The target is an alpha/beta fold hydrolase from Balneatrix alpica.

Target sequence: MVNSEVDIVLLHGAGAGHGSAFLLQLARELSAFAAVEPLTLAYMQEMEASGRRRPPPRFERLQEELQARLDQRARSCWLVGKSMGGRLAMALRPHPRVCGAVALGYPLHPPGKKQQLRLPPLQCSAKPGLILQGQRDPFGQPQEFVALALPSQVQLQGVEGADHDWRTPVGGMSLAALLRQASLDIATFIKNTDTK

Starting minibinder sequence: MSEKLEAIKKLFEEKGLEESIKFFEVLREYKELAKLKEEYEDDDDYDFLDEFLFERFEEVLYKVLKDDPEEYEKMKEVFIEEMFS

The two are predicted to dock like this:
Amino acid sequence: MVNSEVDIVLLHGAGAGHGSAFLLQLARELSAFAAVEPLTLAYMQEMEASGRRRPPPRFERLQEELQARLDQRARSCWLVGKSMGGRLAMALRPHPRVCGAVALGYPLHPPGKKQQLRLPPLQCSAKPGLILQGQRDPFGQPQEFVALALPSQVQLQGVEGADHDWRTPVGGMSLAALLRQASLDIATFIKNTDTK
Amino acid sequence: MSEKLEAIKKLFEEKGLEESIKFFEVLREYKELAKLKEEYEDDDDYDFLDEFLFERFEEVLYKVLKDDPEEYEKMKEVFIEEMFS
């Protein structure tokens, strides 16, 4: 029986839903300490049902959908998201039901377009945020976040050797090992912020 | 086909028929994603196109090349350079 002291709403990335190896493993690891609720956005449901490739709609539409889904909740939750889902998680921190957010692979900018920074989600709330960022992530490397002087309630941790999908070069840590460590770091982060 | 894709093709071919088949399976997905990029890249209604393309390609790489880590990494490296340069 999972202890329900902490609710986590888990958000997928742009191109793959909760059946991906990344999110299946992450949900398993987080379930050791939280009640994990995978949330599938409508465009992803349509893509999975039809088999057709469909990029996500605009960020604002996804925000509106997530807002509406969170409005339905009776219990507070943490938002934990991969890539696109991490950007959504950070952006929805102002919502009354959200305690804080975690982004695994925050897509700070498109690859090769380092001037197109997606900062407002990181700046929109005093609620806690954690960014777990791969050192080889083409959407933004840890040193790029350090240079931005993020608000103090948003913490950054590098993930050694990892790219955007947390794959590492030959000889590096496996995805499962990286996600196990990430789950421990997330649990610690949540525990440390809940006592205050 | 780019010079980097031709070099990787030769790497797969040197390892045998099964690897050649894996190369072309991945190349087919790469070409489909390149078409999707052309279709959507100038449309401001699609904020997450690059994330979508990266994640879709990674899923194919994992399905086809998860047991071939050198080939996996080389194909991903070329995809990043060719698709997002």

All structures here are computer models, and every effect on binding is predicted from them rather than measured.

What does E29R/D47S/Y72W do to the starting binder, our first reference? Binder E29 forms a salt bridge with target R53, D47 hydrogen-bonds to target F59 and R118, and Y72 grazes target R167. Predicted affinity is much lower, and the mutant cannot be placed reliably on the target. Putting a positive charge beside R53 is one plausible cause.

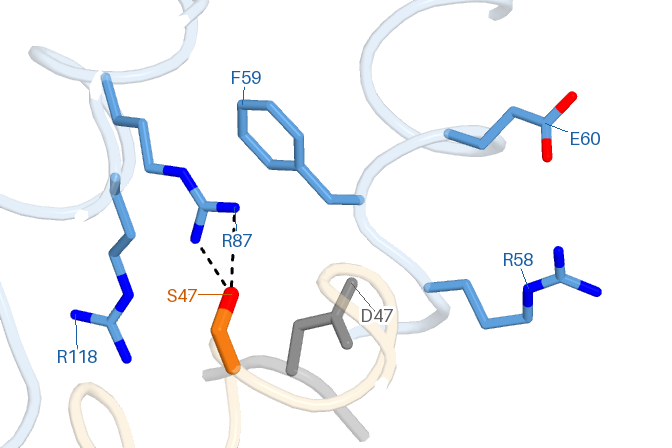
Binder D47S near target R58, F59 and R118, with the old side chain gray, the new one orange and target residues blue. Dashes in these pictures mark polar contacts in a single prediction; the description keeps to bonds found in a majority of the models.

How does E55W/E73T fare? Binder E55 hydrogen-bonds to the backbone of the target's A14–G15–A16 loop and pairs with target K82, while binder E73 is peripheral. The mutant has lower predicted affinity. Tryptophan still lies against the loop, but the hydrogen bonds and salt bridge are gone, suggesting that bulk cannot replace them.

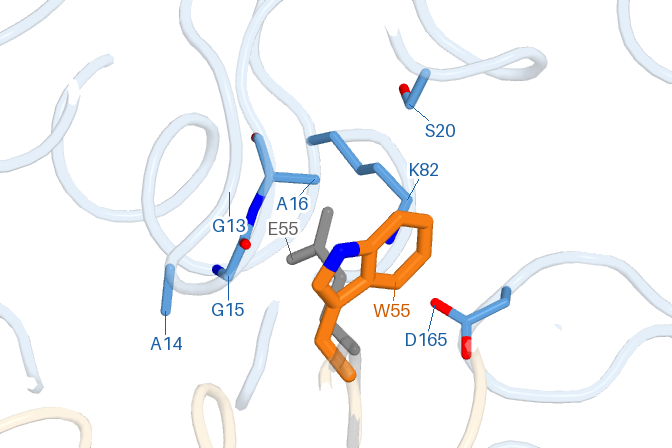
Binder E55W beside target A14, G15, A16 and K82.

What follows from L36P/D45K/E58W? Binder L36 rests on target R53, D45 bonds backbone to backbone with target R58, and E58 pairs with target R167. Predicted affinity is far lower. The binder shifts, its positions 36 and 45 disengage, and its new tryptophan meets target P138 and H164. Proline, which lacks a backbone NH, may disturb the binder's second helix.

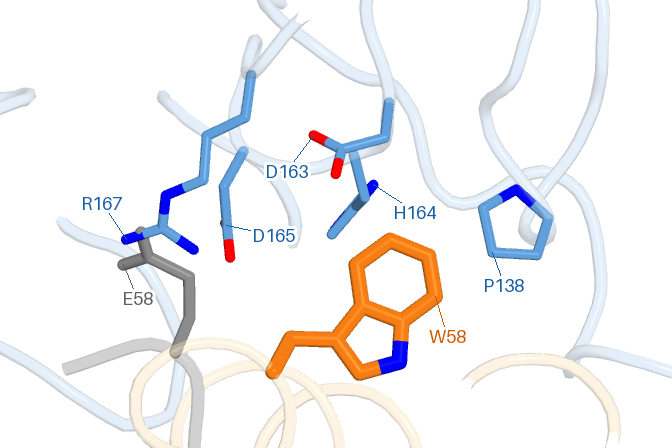
Binder E58W among target P138, H164, D165 and R167.

What about L49E/F52L/Y72R? In the binder's third helix, L49 touches target P55, and F52 nestles among target A14, G15, M47 and R53 through P56; binder Y72 is marginal. Here predicted affinity is lower. Leucine reaches only A14 and P55, and the other new residues make no lasting contact, so an underfilled pocket is a likely contributor.

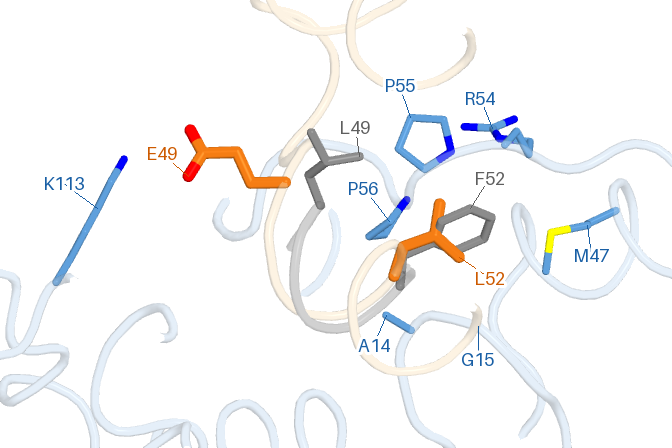
Binder F52L/L49E near target A14, M47, P55 and P56.

How does the binder respond to L33E/E55L/E59Q? Its L33 brushes target R53, its E55 bonds to the target's A14–A16 loop, and its E59 leans on A16. The result is much lower predicted affinity, with no dependable model of the complex. Leucine's side chain cannot accept the loop's hydrogen bonds, which may matter, although the other substitutions could share the blame.

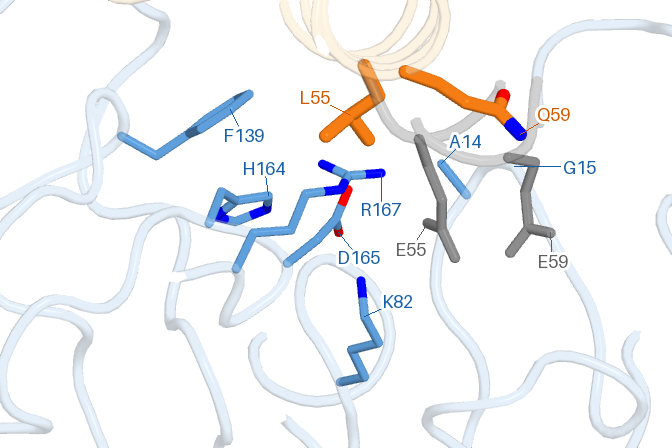
Binder E55L/E59Q near target A14, G15, K82 and D165.

Does L49Y/F52M/F84Y change the picture? Binder L49 and F52 both meet target P55, with F52 filling the adjoining pocket, and binder F84 touches target P111. Predicted affinity is about the same, so the reference stays. In a shifted pose, Y49 keeps P55, M52 contacts target A14, G15, R54 and P55, and Y84 spreads along target P110–K113. Long, flexible methionine may be a passable stand-in for the ring.

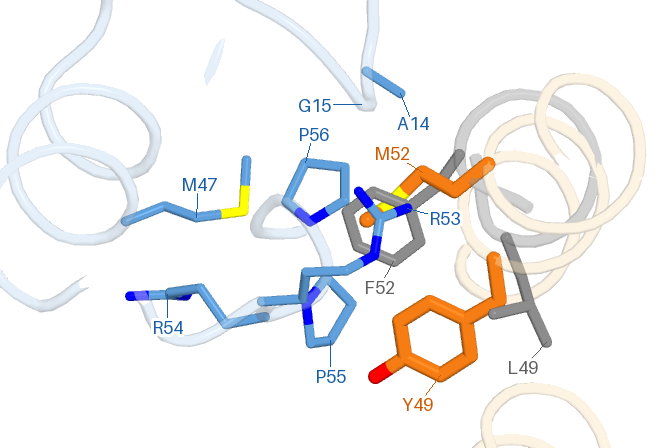
Binder F52M/L49Y beside target A14, G15, R54 and P55.

What happens with R56Q/E58Q? Binder R56 hydrogen-bonds to the backbone of target G15 but lies near the positive target R53. Binder E58 pairs with target R167 but lies near the negative target D165. Predicted affinity is higher, and this mutant becomes the reference. Q56 keeps the G15 bond and adds one to R53, while Q58 stays against D165 without the salt bridge. Glutamine probably relieves like-charge repulsion while remaining polar, though the two substitutions' shares are unknown.

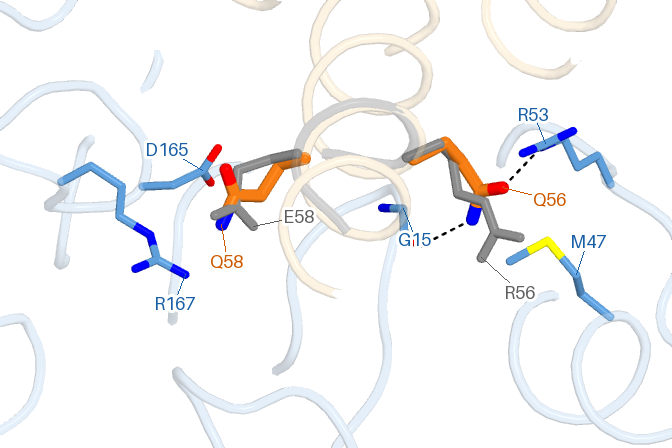
Binder R56Q/E58Q with target G15, R53, D165 and R167.

What does L49W/E73N do? Binder L49 sits against target P55, and binder E73 skims target R167 and T168. Predicted affinity hardly moves, and neither substitution is kept. Neither new side chain holds a stable contact, which suggests that the touch between position 49 and P55 is dispensable.

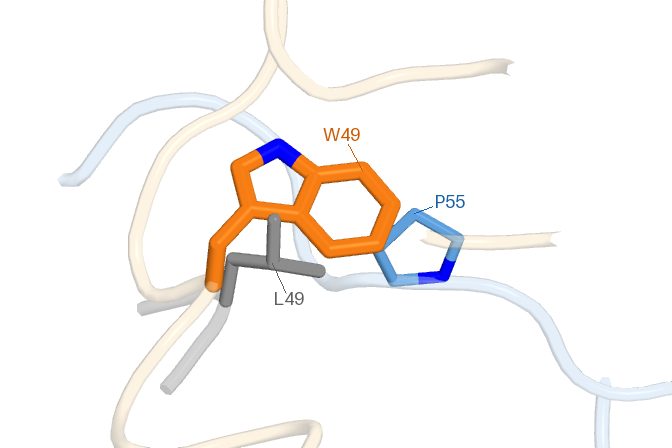
Binder L49W near target P55.

Where does F48G/Y62E/Y72F lead? Binder F48, in the loop before the third helix, contacts target P56, F59, L62, M84 and R87. Binder Y62 touches target A21, and binder Y72 touches target R167. The mutant has higher predicted affinity and takes over as the reference. G48 and E62 make only glancing contact, while F72 retains R167. Nearby, binder D50 gains a salt bridge with target R118, and binder E51 reaches M84. The contacts do not readily explain why so much packing can be spared; perhaps glycine lets the neighboring acids settle better, but its effect is not isolated.

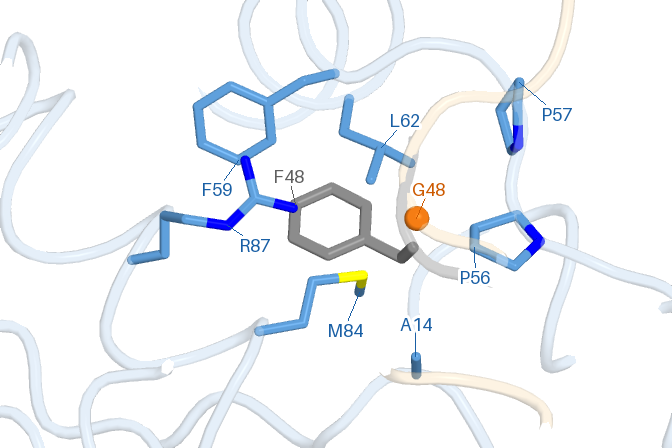
Binder F48G beside target P56, F59, L62, M84 and R87.

How does D45K/E55D compare? Binder D45 holds target R58 through the backbone, and binder E55 engages the target's G13–A16 loop and K82. Predicted affinity is essentially unchanged, and the reference stands. Lysine preserves the backbone bond. Aspartate loses the K82 salt bridge but still hydrogen-bonds to A14 and G15, hinting that those bonds are the more important part.

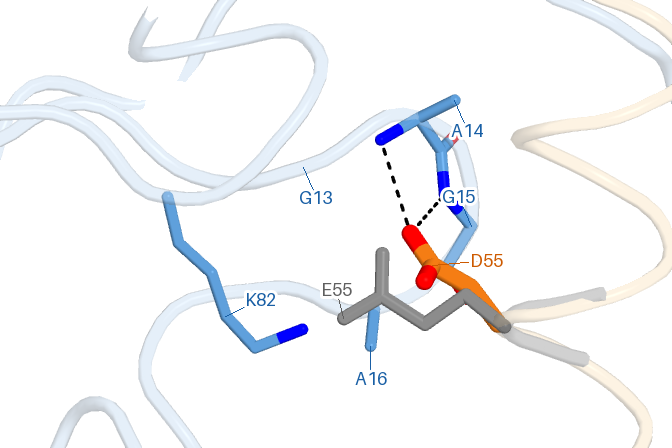
Binder E55D beside target G13–A16 and K82.

And L36I/D45K? Binder L36 lies against target R53, and binder D45 makes its backbone bond to target R58. There is little change in predicted affinity, and the mutant is set aside. Both interactions survive, presumably because isoleucine is similarly hydrophobic and a backbone bond needs no particular side chain. This also makes D45K an unlikely main cause of the drop with L36P/D45K/E58W.

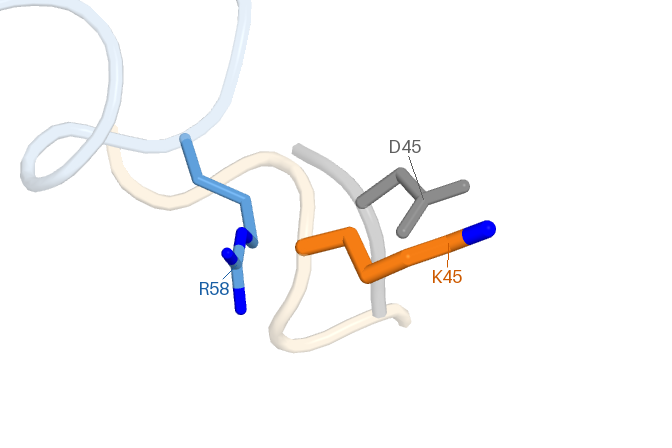
Binder D45K next to target R58.

What comes of D44P/E55D/E70K? Binder D44 just reaches target R58, E55 bonds to target A14, G15 and K82, and E70 has no persistent partner. Predicted affinity stays about level, leaving the reference in place. Aspartate again keeps the backbone hydrogen bonds without K82, and the other substitutions probably lie too far out to matter.

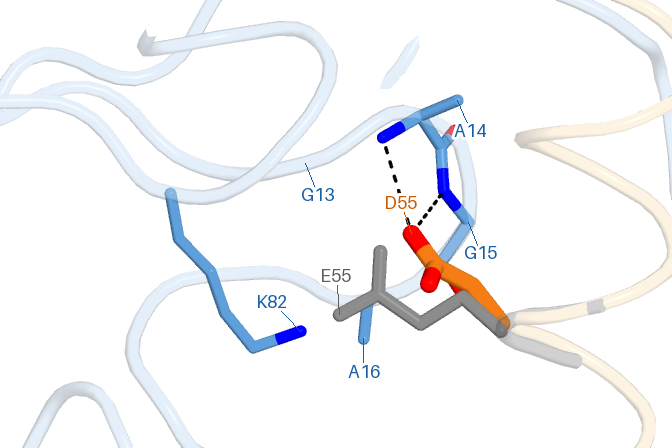
Binder E55D with target A14, G15 and K82.

What is the effect of E51W/F84K? Binder E51 forms salt bridges with target R87 and R118, and binder F84 rests on target P111. This mutant's predicted affinity is far lower. Tryptophan touches a broad patch, including both arginines and target M84, P107 and F139, while lysine stays by P111. The added packing seems a poor trade for charge pairing, though losing the binder's F84 ring may also count.

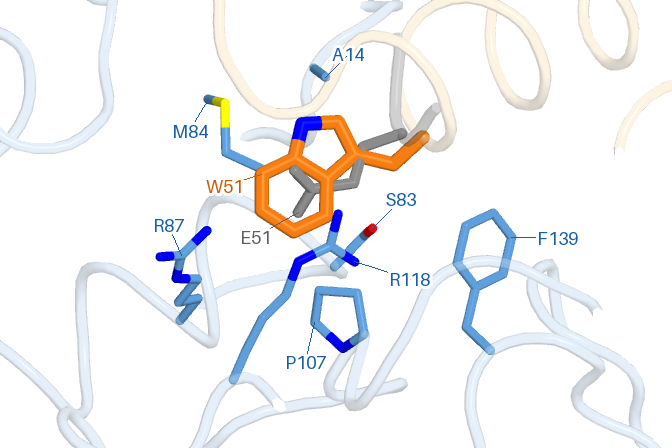
Binder E51W among target M84, R87, R118 and F139.

How about E29T/E51D/Q58E? Binder E29 pairs with target R53, E51 with target R87 and R118, and Q58 lies against target D165. Predicted affinity comes out lower. Threonine scarcely reaches R53, the shorter D51 keeps R118 but loses R87, and E58 brings negative charge near target D163 and D165. Each substitution could worsen the electrostatic match.

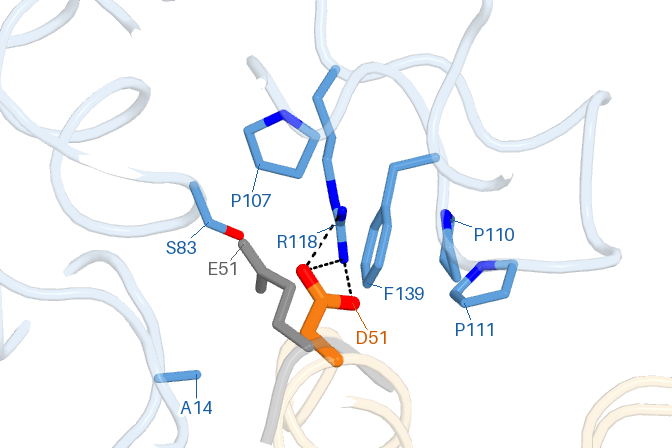
Binder E51D near target P107, R118 and F139.

What does F52V/Q56H bring? Binder F52 fills the pocket between target A14, M47 and P55, and binder Q56 hydrogen-bonds to target G15 and R53. The answer is lower predicted affinity. Valine, like leucine earlier, reaches only A14 and P55, and histidine keeps the bond to G15 but not to R53. Poorer filling of the pocket is again a reasonable suspect.

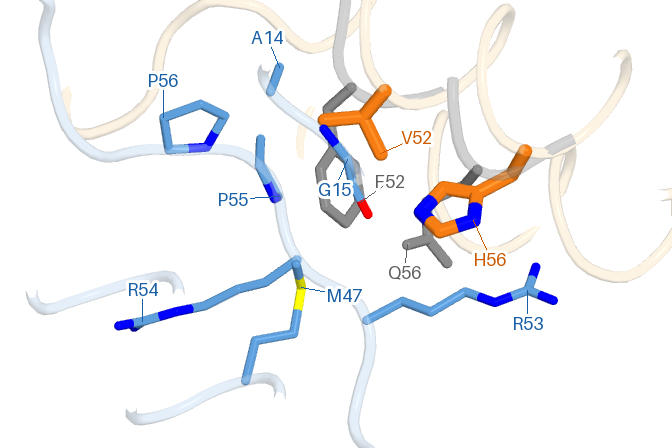
Binder F52V/Q56H with target A14, G15, M47, R53 and P55.

How does E32G/L33K play out? In the binder's second helix, E32 forms a salt bridge with target R53 and L33 lies against it. Predicted affinity is much lower. Both positions lose contact, and the bridge from binder E29 to R53 disappears too. Glycine may loosen the helix, while lysine may repel the arginine.

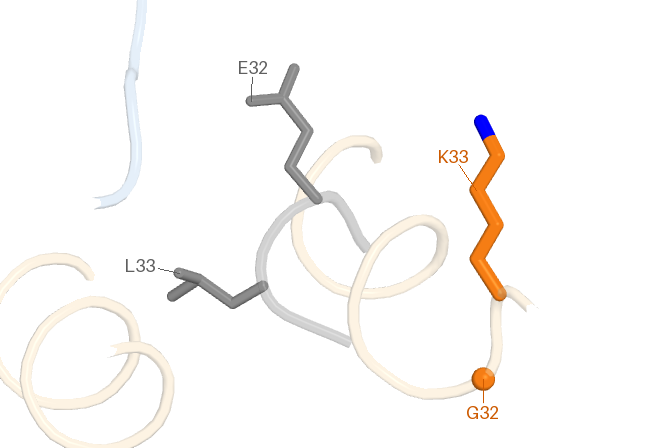
Binder L33K/E32G, with the old binder overlaid on the new pose and no target residue near enough to draw.

What results from E55M/F72Y/E73Q? Binder E55 bonds to target A14, G15 and K82, while binder F72 and E73 meet target R167 through packing and a salt bridge, respectively. Predicted affinity ends up far lower. Methionine touches target G13, G15 and K82 without the polar bonds, tyrosine only grazes R167, and glutamine loses the bridge. As with the other nonpolar replacements of E55, the missing carboxylate is a likely factor.

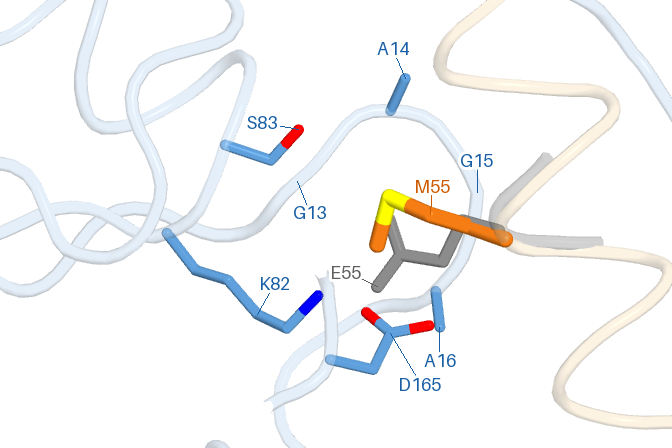
Binder E55M beside target G13, G15 and K82.

The best design overall carries F48G/R56Q/E58Q/Y62E/Y72F, and its predicted affinity is far higher than that of the starting binder.

Final sequence: MSEKLEAIKKLFEEKGLEESIKFFEVLREYKELAKLKEEYEDDDDYDGLDEFLFEQFQEVLEKVLKDDPEEFEKMKEVFIEEMFS

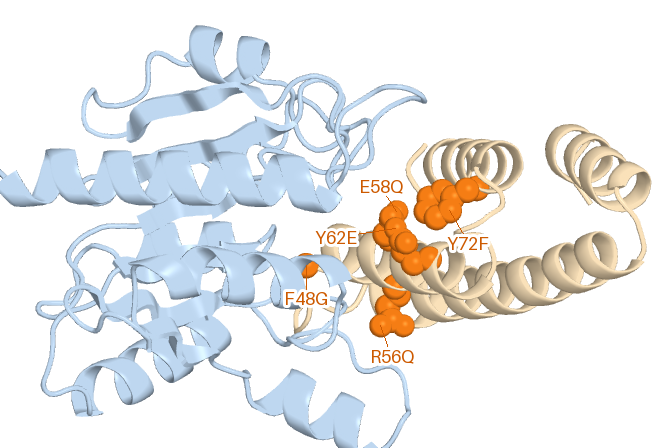
The whole final complex, with the target pale blue, the binder pale orange and side chains that differ from the start as orange spheres.

Because every mutant combines substitutions, the preferences of single positions are inferences. The predictions favor an interface centered on the binder's third helix. Position 55 is best served by a carboxylate, glutamate or aspartate, that accepts backbone hydrogen bonds from target A14 and G15. Position 52 suits phenylalanine, or perhaps methionine, reaching across the pocket by target P55. Glutamate at 51 spans target R87 and R118, and neutral glutamines at 56 and 58 fit beside target R53 and D165.

Around that core, the predictions favor binder acids at 29 and 32 and hydrophobic residues at 33 and 36 to surround target R53, with binder F72 and E73 meeting target R167. Binder position 45 works through its backbone, and 48 needs no large side chain. They disfavor nonpolar residues at 55, leucine or valine at 52, tryptophan at 51, positive charge facing target R53, and proline or glycine on the contact face of the second helix. Matching charges and satisfying hydrogen bonds appear to count for more here than adding bulk.